The starting design is a nanobody modelled against an HpcH/HpaI aldolase from Alphaproteobacteria, with its three CDRs on a largely helical surface.

Target sequence: MSTFNKREEGFENKFAHDEELRFKANARRNKLLGLWAAEKLGLSGDKAEDYAKEVVRADFEEPGHEDVFRKIRGDFDAAGVDQSDHQIRRTMDELLQTAVQQIQTGG

Starting nanobody: EVQLVESGGGVVQPGRSLRLSCAASGFSIFFYIMSWVRQAPGKGLEWIGDIGVDPNPNYNPSLKSLVTISRDDSTNTLYLQMNSLRAEDTAIYYCAKGKEIYNPEIDLWGKGTLVTVSS

Co-folded model of the target and the binder:
């Protein structure tokens, strides 16, 4: 399916190139991270999917990714999930690398 | 099964407003760029706009003042609000699903809903 000209005009006006790449990588990373955290919380199916949505939404509230970390930290604490701050942040970094690779290979 | 079903089309008088719905099943629309596209009789496809994980929609600049795209994640439904309808807005209106959370390339089309603007 070919790309629509008017969409390209709007999209280019909305994002600078580096910001576009950052947006794509963060969006994919947050979905993967949400599904990972849902698994640790014992969630499956629709509930895991709903949790992943909340993680993706959290990243739109403030610059940076501390809102995402704080959400997962709080949810893990409330549920008694034994994951340290270091383990959560390492997973965030690893999944960002995964997301970047997937974008670069078109996958 | 994965599908998109548009509704809300019909015959409407010029100057009126109309809200189209697109019910999705088999996937969550939240994770995809969802688009509205229309095709007037004898014409090519015209992109109206889309909405993705960023809740701010993107619009065709020519139509931006006349349309509003929204979605309801709880009902898995995409909406198109059209205002001040004119005869040239007569078209088949399609809902479409992007390929990935970041990729607007369409990989699923609805069957379309006909809107006829006629006095």
């Amino acid at each position: 399916m070919s790309t629509f000209n008017k969409r390209e005009e709007g999209f280019e006006n909305k994002f600078a190139h580096d910001e576009e790449l950052r947006f794509k990588a963060n969006a994919r990373r947050n979905k993967l991270l949400g599904l990972w955290a849902a698994e640790k919380l014992g969630l499956s199916g629709d509930k895991a999917e709903d949790y992943a949505k909340e993680v993706v939404r959290a990243d739109f509230e403030e610059p940076g990714h501390e809102d995402v970390f704080r959400k997962i930290r709080g949810d893990f604490d409330a549920a008694g999930v034994d994951q340290s701050d270091h383990q959560i942040r390492r997973t965030m970094d690893e999944l960002l690398q995964t997301a970047v690779q997937q974008i670069q290979t078109g996958g | 099964e994965v599908q998109l079903v548009e509704s809300g089309g019909g015959v409407v008088q010029p100057g009126r407003s109309l809200r189209l719905s697109c019910a999705a099943s088999g996937f969550s629309i939240f994770f995809y760029i969802m688009s509205w596209v229309r095709q007037a009789p004898g014409k090519g496809l015209e992109w109206i706009g889309d909405i993705g994980v960023d809740p701010n929609p993107n619009y065709n600049p020519s139509l931006k003042s006349l349309v509003t795209i929204s979605r309801d994640d709880s009902t898995n439904t995409l909406y198109l609000q059209m205002n001040s309808l004119r005869a040239e807005d007569t078209a088949i209106y399609y809902c479409a699903k992007g390929k990935e959370i970041y990729n607007p390339e369409i990989d699923l089309w609805g069957k379309g809903t006909l809107v006829t603007v006629s006095s």

Numbering is sequential along each chain and follows no antibody scheme. In CDR1, F30 and F31 lie against the target helix around K53. In CDR2, V53 and D54 sit by target F23, V56 and F60, while CDR3 reaches target K24, A27 and R28. The framework touches the target's N-terminal segment.

All structures and binding effects here are model predictions, and experiments might show otherwise. Each step is compared with the template, the best design so far.

## Step 1: F31D

F31D is computed to be unfavorable. The phenylalanine rests against target K31, E49, A52 and K53, whereas the variant cannot be placed reliably. Aspartate probably offers too little nonpolar surface.

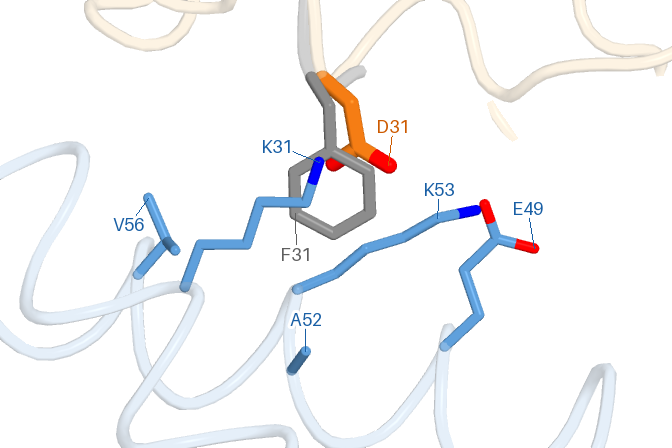
F31D overlaid on the earlier pose, with the old side chain gray, the new one orange and target K31, E49, A52 and K53 blue. Only one of the repeated predictions is pictured each time, with dashes for its possible hydrogen bonds; some don't hold up in repeat predictions, and the text doesn't count them.

## Step 2: F31W+D54Y

F31W+D54Y is computed to be strongly favorable and becomes the template. W31 keeps the phenylalanine's contacts, reaches target V56 and hydrogen-bonds to target E49. Y54 retains target F23 but gives up F60 and the salt bridge to K14. The pose shifts, and some framework contacts with target K6 and R7 disappear. Larger aromatic surfaces may suit this site, though the step does not separate the two substitutions.

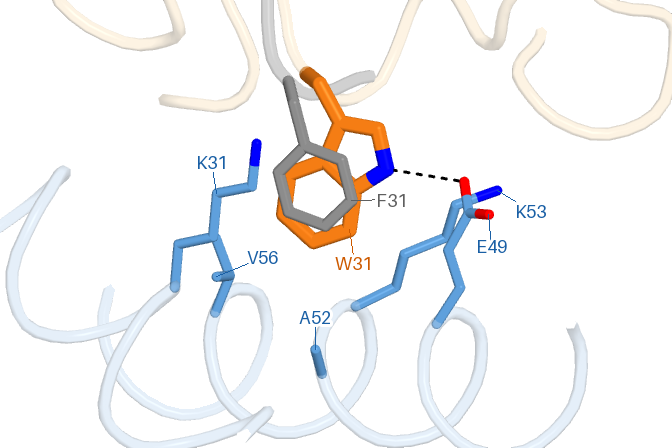
F31W beside target K31, E49, A52, K53 and V56.

## Step 3: Y54Q+Y102W

The computed effect of Y54Q+Y102W is unfavorable. In a shifted pose, Q54 touches target F60 as well as F23, and W102 keeps the tyrosine's partners, target K24, R28 and I103. These contacts do not explain the decline.

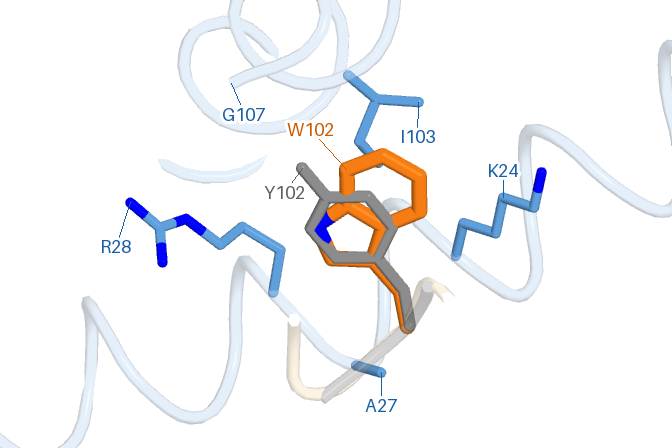
Y102W near target K24, R28 and I103.

## Step 4: W31Y

W31Y is computed to be strongly unfavorable. No reliable pose emerges. Tyrosine is also aromatic and can donate a hydrogen bond, but its geometry may not reproduce the indole's packing and bond to target E49.

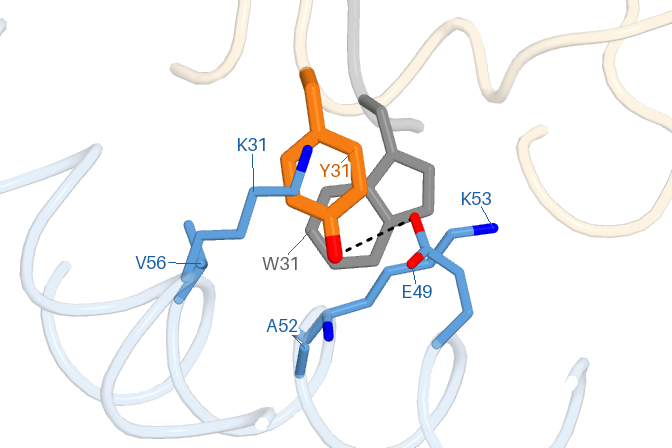
W31Y among target K31, E49, K53 and V56.

## Step 5: V53I

For V53I, the computed outcome is unfavorable. Both side chains touch target V56, so the extra carbon gains no partner and may fit less comfortably.

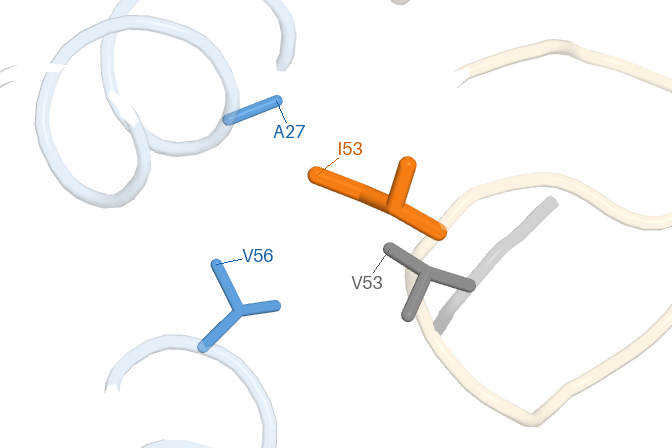
V53I with target A27 and V56.

## Step 6: S28D

S28D, in CDR1, is computed to be favorable and is carried forward. A hydrogen bond to target K53 becomes a salt bridge, although the carboxylate lies near the like-charged target E49. Elsewhere, binder I101 gains target K31, and binder Y102 touches target G107 and hydrogen-bonds to its backbone. These gains may outweigh the repulsion in this template.

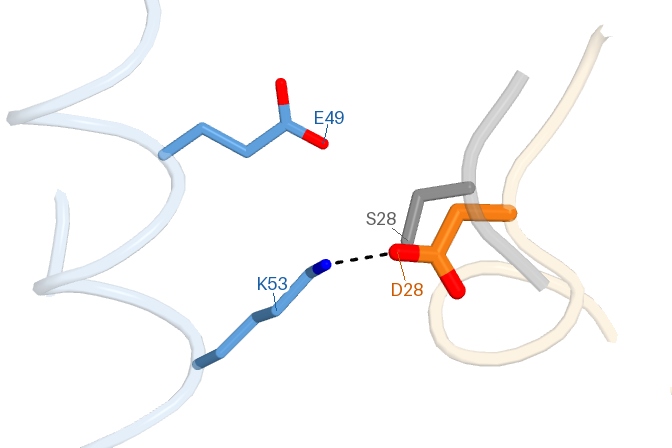
S28D with target E49 and K53.

## Step 7: Y102D+P104R

Computed to be favorable, Y102D+P104R joins the template. D102 loses target G107 but keeps K24, R28 and I103, and takes over the salt bridge to R28 from binder E100, which now lies against that arginine. P104 only grazes target K24, and R104 has no lasting partner. An acid plausibly suits this basic patch, but neither substitution is tested alone.

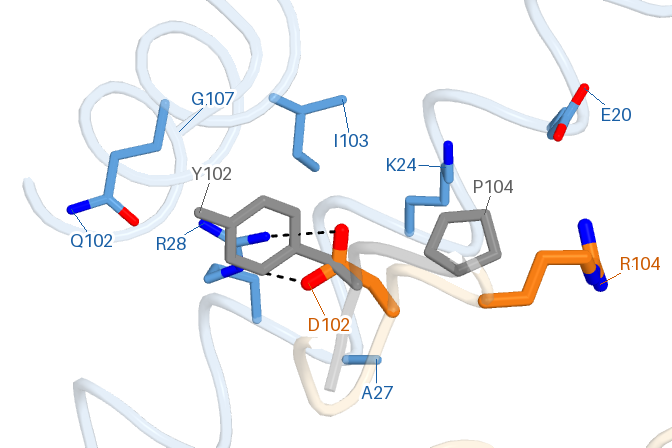
Y102D+P104R near target K24, R28 and I103.

## Step 8: V53L+Y54D

V53L+Y54D is computed to be strongly unfavorable. In the current template, Y54 contacts target F23, A27, V56 and F60 and hydrogen-bonds to N30 and the V56 backbone. D54 holds none of these. L53 adds target F60, while binder I101 loses target K31 and V56. Both substitutions may contribute.

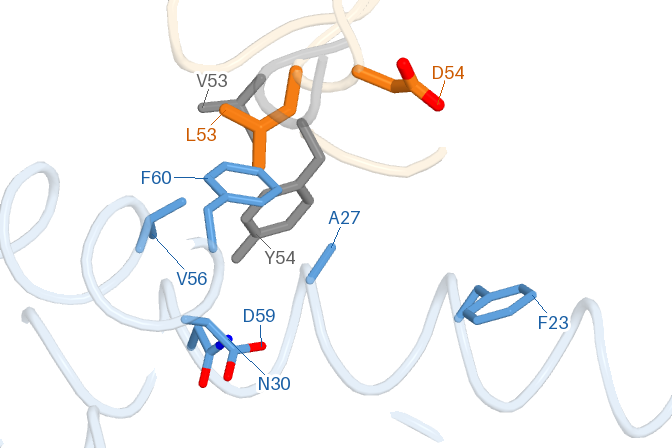
V53L+Y54D among target F23, N30, V56 and F60.

## Step 9: Y54F+D102S

Y54F+D102S has a strongly unfavorable computed effect. Lacking the hydroxyl, F54 loses both hydrogen bonds, and neither it nor binder I101 still touches target V56. S102 trades the salt bridge to target R28 for a hydrogen bond and loses target I103. Binder R104 also comes near the like-charged target K24. Poorer polar pairing at both sites is a likely cause.

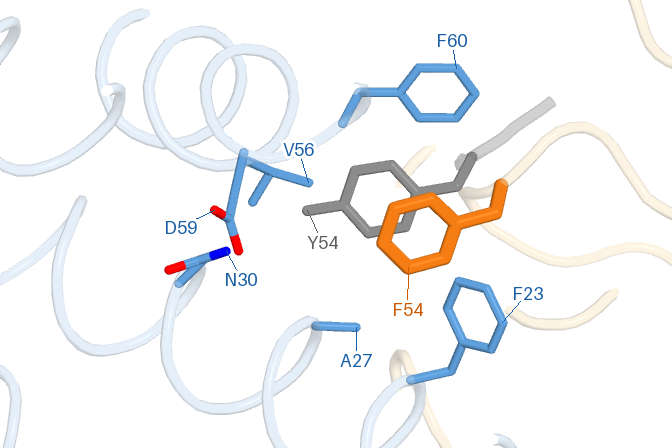
Y54F beside target F23, A27, N30 and V56.

## Step 10: W31Y+P55L

Together, W31Y+P55L are computed to be strongly unfavorable. In the template, W31 bonds to target E49 and P55 touches target F60, but the variant's placement is uncertain. W31Y already fares badly alone, leaving the effect of P55L unresolved.

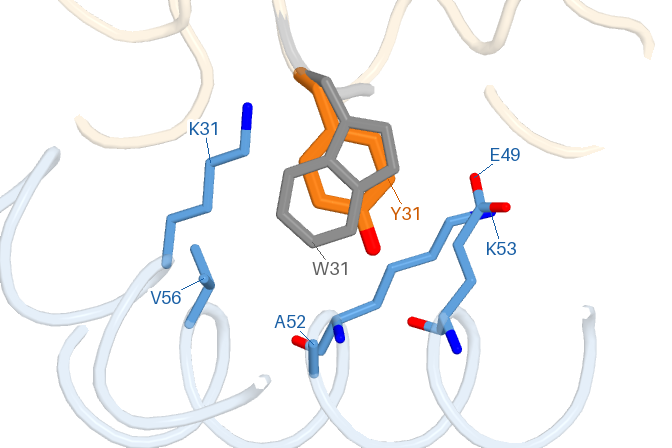
W31Y overlaid on the earlier pose, near target K31, E49 and K53.

## Step 11: W31F+E100G

The computed result for W31F+E100G is strongly unfavorable. F31 loses target A52 and the hydrogen bond to E49. Glycine removes the glutamate's contact with target R28 and salt bridge to target K31, which binder I101 also leaves. Both CDR1 and CDR3 appear less well anchored.

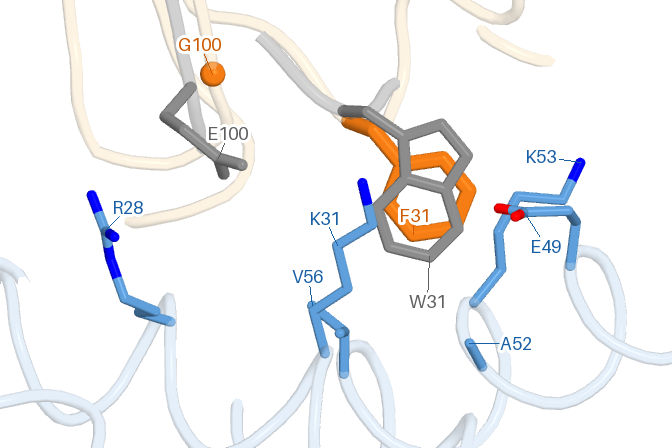
W31F+E100G with target R28, K31, E49 and A52.

## Step 12: W31F

W31F alone is computed to be unfavorable. Phenylalanine keeps the same neighbors but cannot hydrogen-bond to target E49, suggesting that the indole NH matters. Binder E100 gains a salt bridge to target R28. The milder decline than in step 11 implies that E100G carries its own cost.

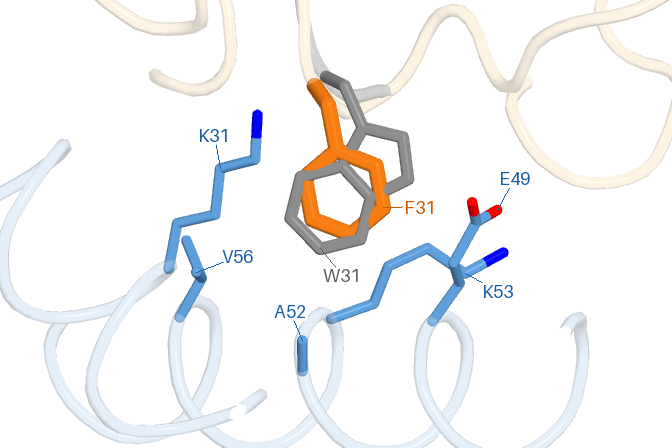
W31F among target K31, E49, A52 and K53.

## Step 13: D28E+I101L

D28E+I101L is computed to be strongly unfavorable. E28 keeps the aspartate's charge pairings, whereas L101 retains target A27 and K31 but loses V56. The pose shifts: binder D73 gains a salt bridge to target R57, but binder Y54 loses its backbone hydrogen bond and binder E100 leaves target R28 and K31. Leucine's different branching may be responsible, though it is not isolated.

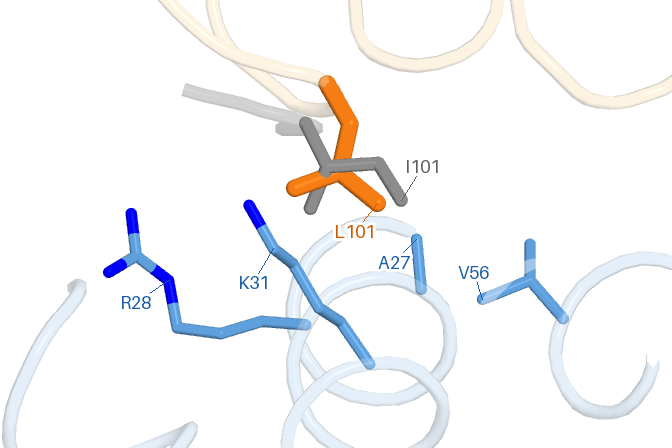
I101L near target A27, R28, K31 and V56.

## Step 14: F30V

The computed effect of F30V is strongly unfavorable. F30 spans target K53, V56 and R57, and the variant has no dependable pose. Valine is probably too short to cover this turn of helix.

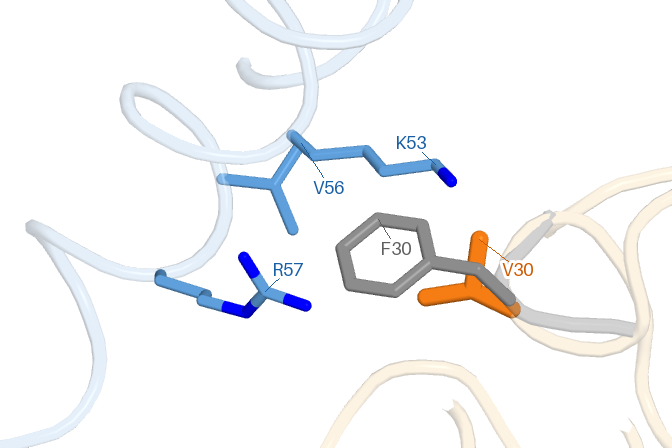
F30V overlaid on the earlier pose, beside target K53, V56 and R57.

## Step 15: V53L

By itself, V53L is computed to be strongly unfavorable. Leucine keeps target V56 and adds F60, and binder P55 gains target F23, yet binder I101 again loses target K31 and V56. Extra bulk in CDR2 seems to disturb the seating of CDR3.

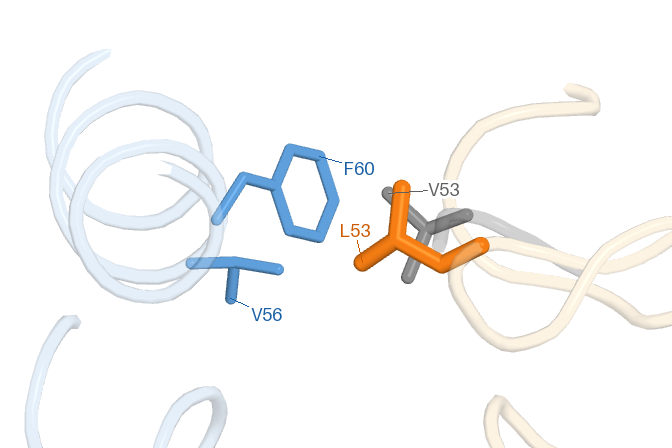
V53L with target V56 and F60.

## Step 16: D28S

D28S is computed to be favorable and enters the template. Serine replaces the salt bridge to target K53 with a hydrogen bond and removes the negative charge beside target E49. The local contacts do not explain why step 6 goes the other way; the intervening CDR3 substitutions may alter the balance.

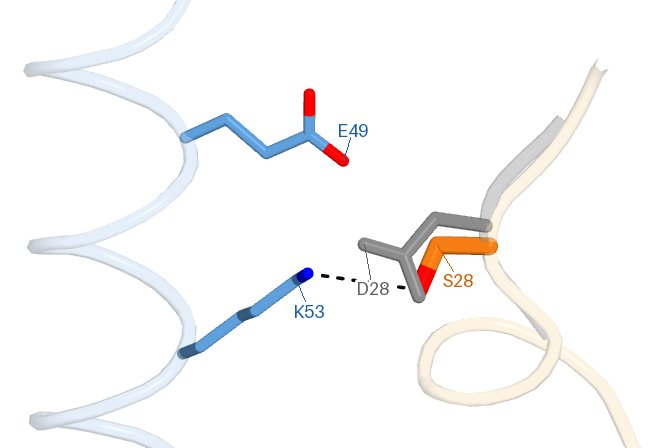
D28S beside target E49 and K53.

## Step 17: W31M+V53M

W31M+V53M is computed to be strongly unfavorable. The template's W31 and V53 both meet target V56, while the variant cannot be positioned with confidence. Methionine lacks the indole's flat face and NH and is longer than valine, so either change could be responsible.

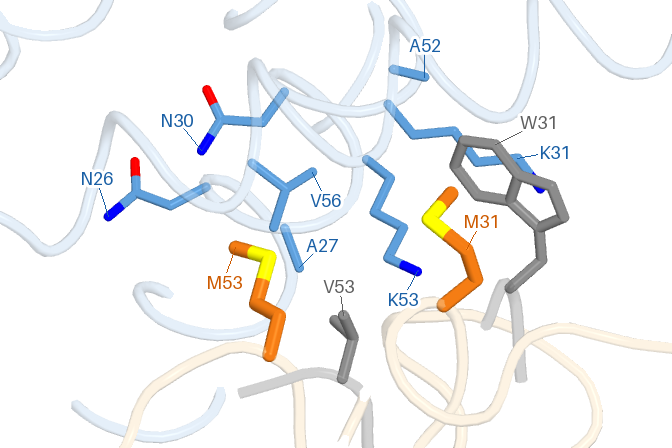
W31M+V53M among target A27, K31, K53 and V56.

## The final design

The best design comes from step 16 and carries F31W+D54Y+Y102D+P104R. This combination is computed to be strongly favorable relative to the start, with a confidently predicted interface.

Final nanobody: EVQLVESGGGVVQPGRSLRLSCAASGFSIFWYIMSWVRQAPGKGLEWIGDIGVYPNPNYNPSLKSLVTISRDDSTNTLYLQMNSLRAEDTAIYYCAKGKEIDNREIDLWGKGTLVTVSS

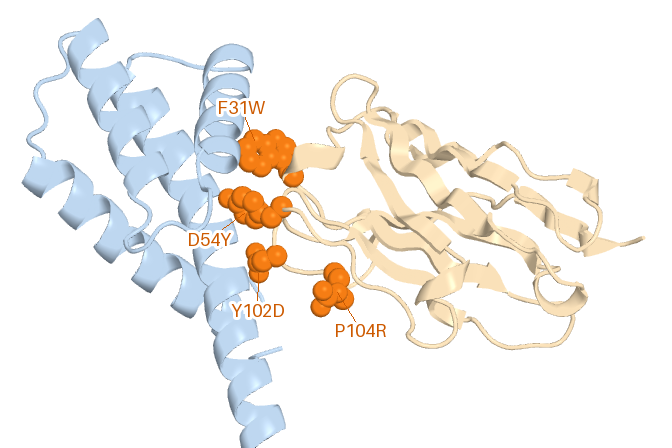
The final complex, with the target pale blue, the binder pale orange and side chains that differ from the start as orange spheres.

The predictions favor aromatic side chains around target V56. Binder F30 covers target K53, V56 and R57, W31 combines broad packing with a hydrogen bond to target E49, and Y54 bonds to target N30 and the V56 backbone. Beside them, the favored design keeps a compact valine at binder position 53 and isoleucine at 101.

The basic patch of target K24, R28 and K31 is matched by acids at binder positions 100 and 102, while framework D73 pairs with target R57. Serine is preferred at binder position 28 in the final context, and R104 has no demonstrated role. The predictions argue against smaller side chains at binder positions 30 and 31, larger ones at 53 and, on evidence from paired substitutions, removal of the Y54 hydroxyl or the acids at 100 and 102.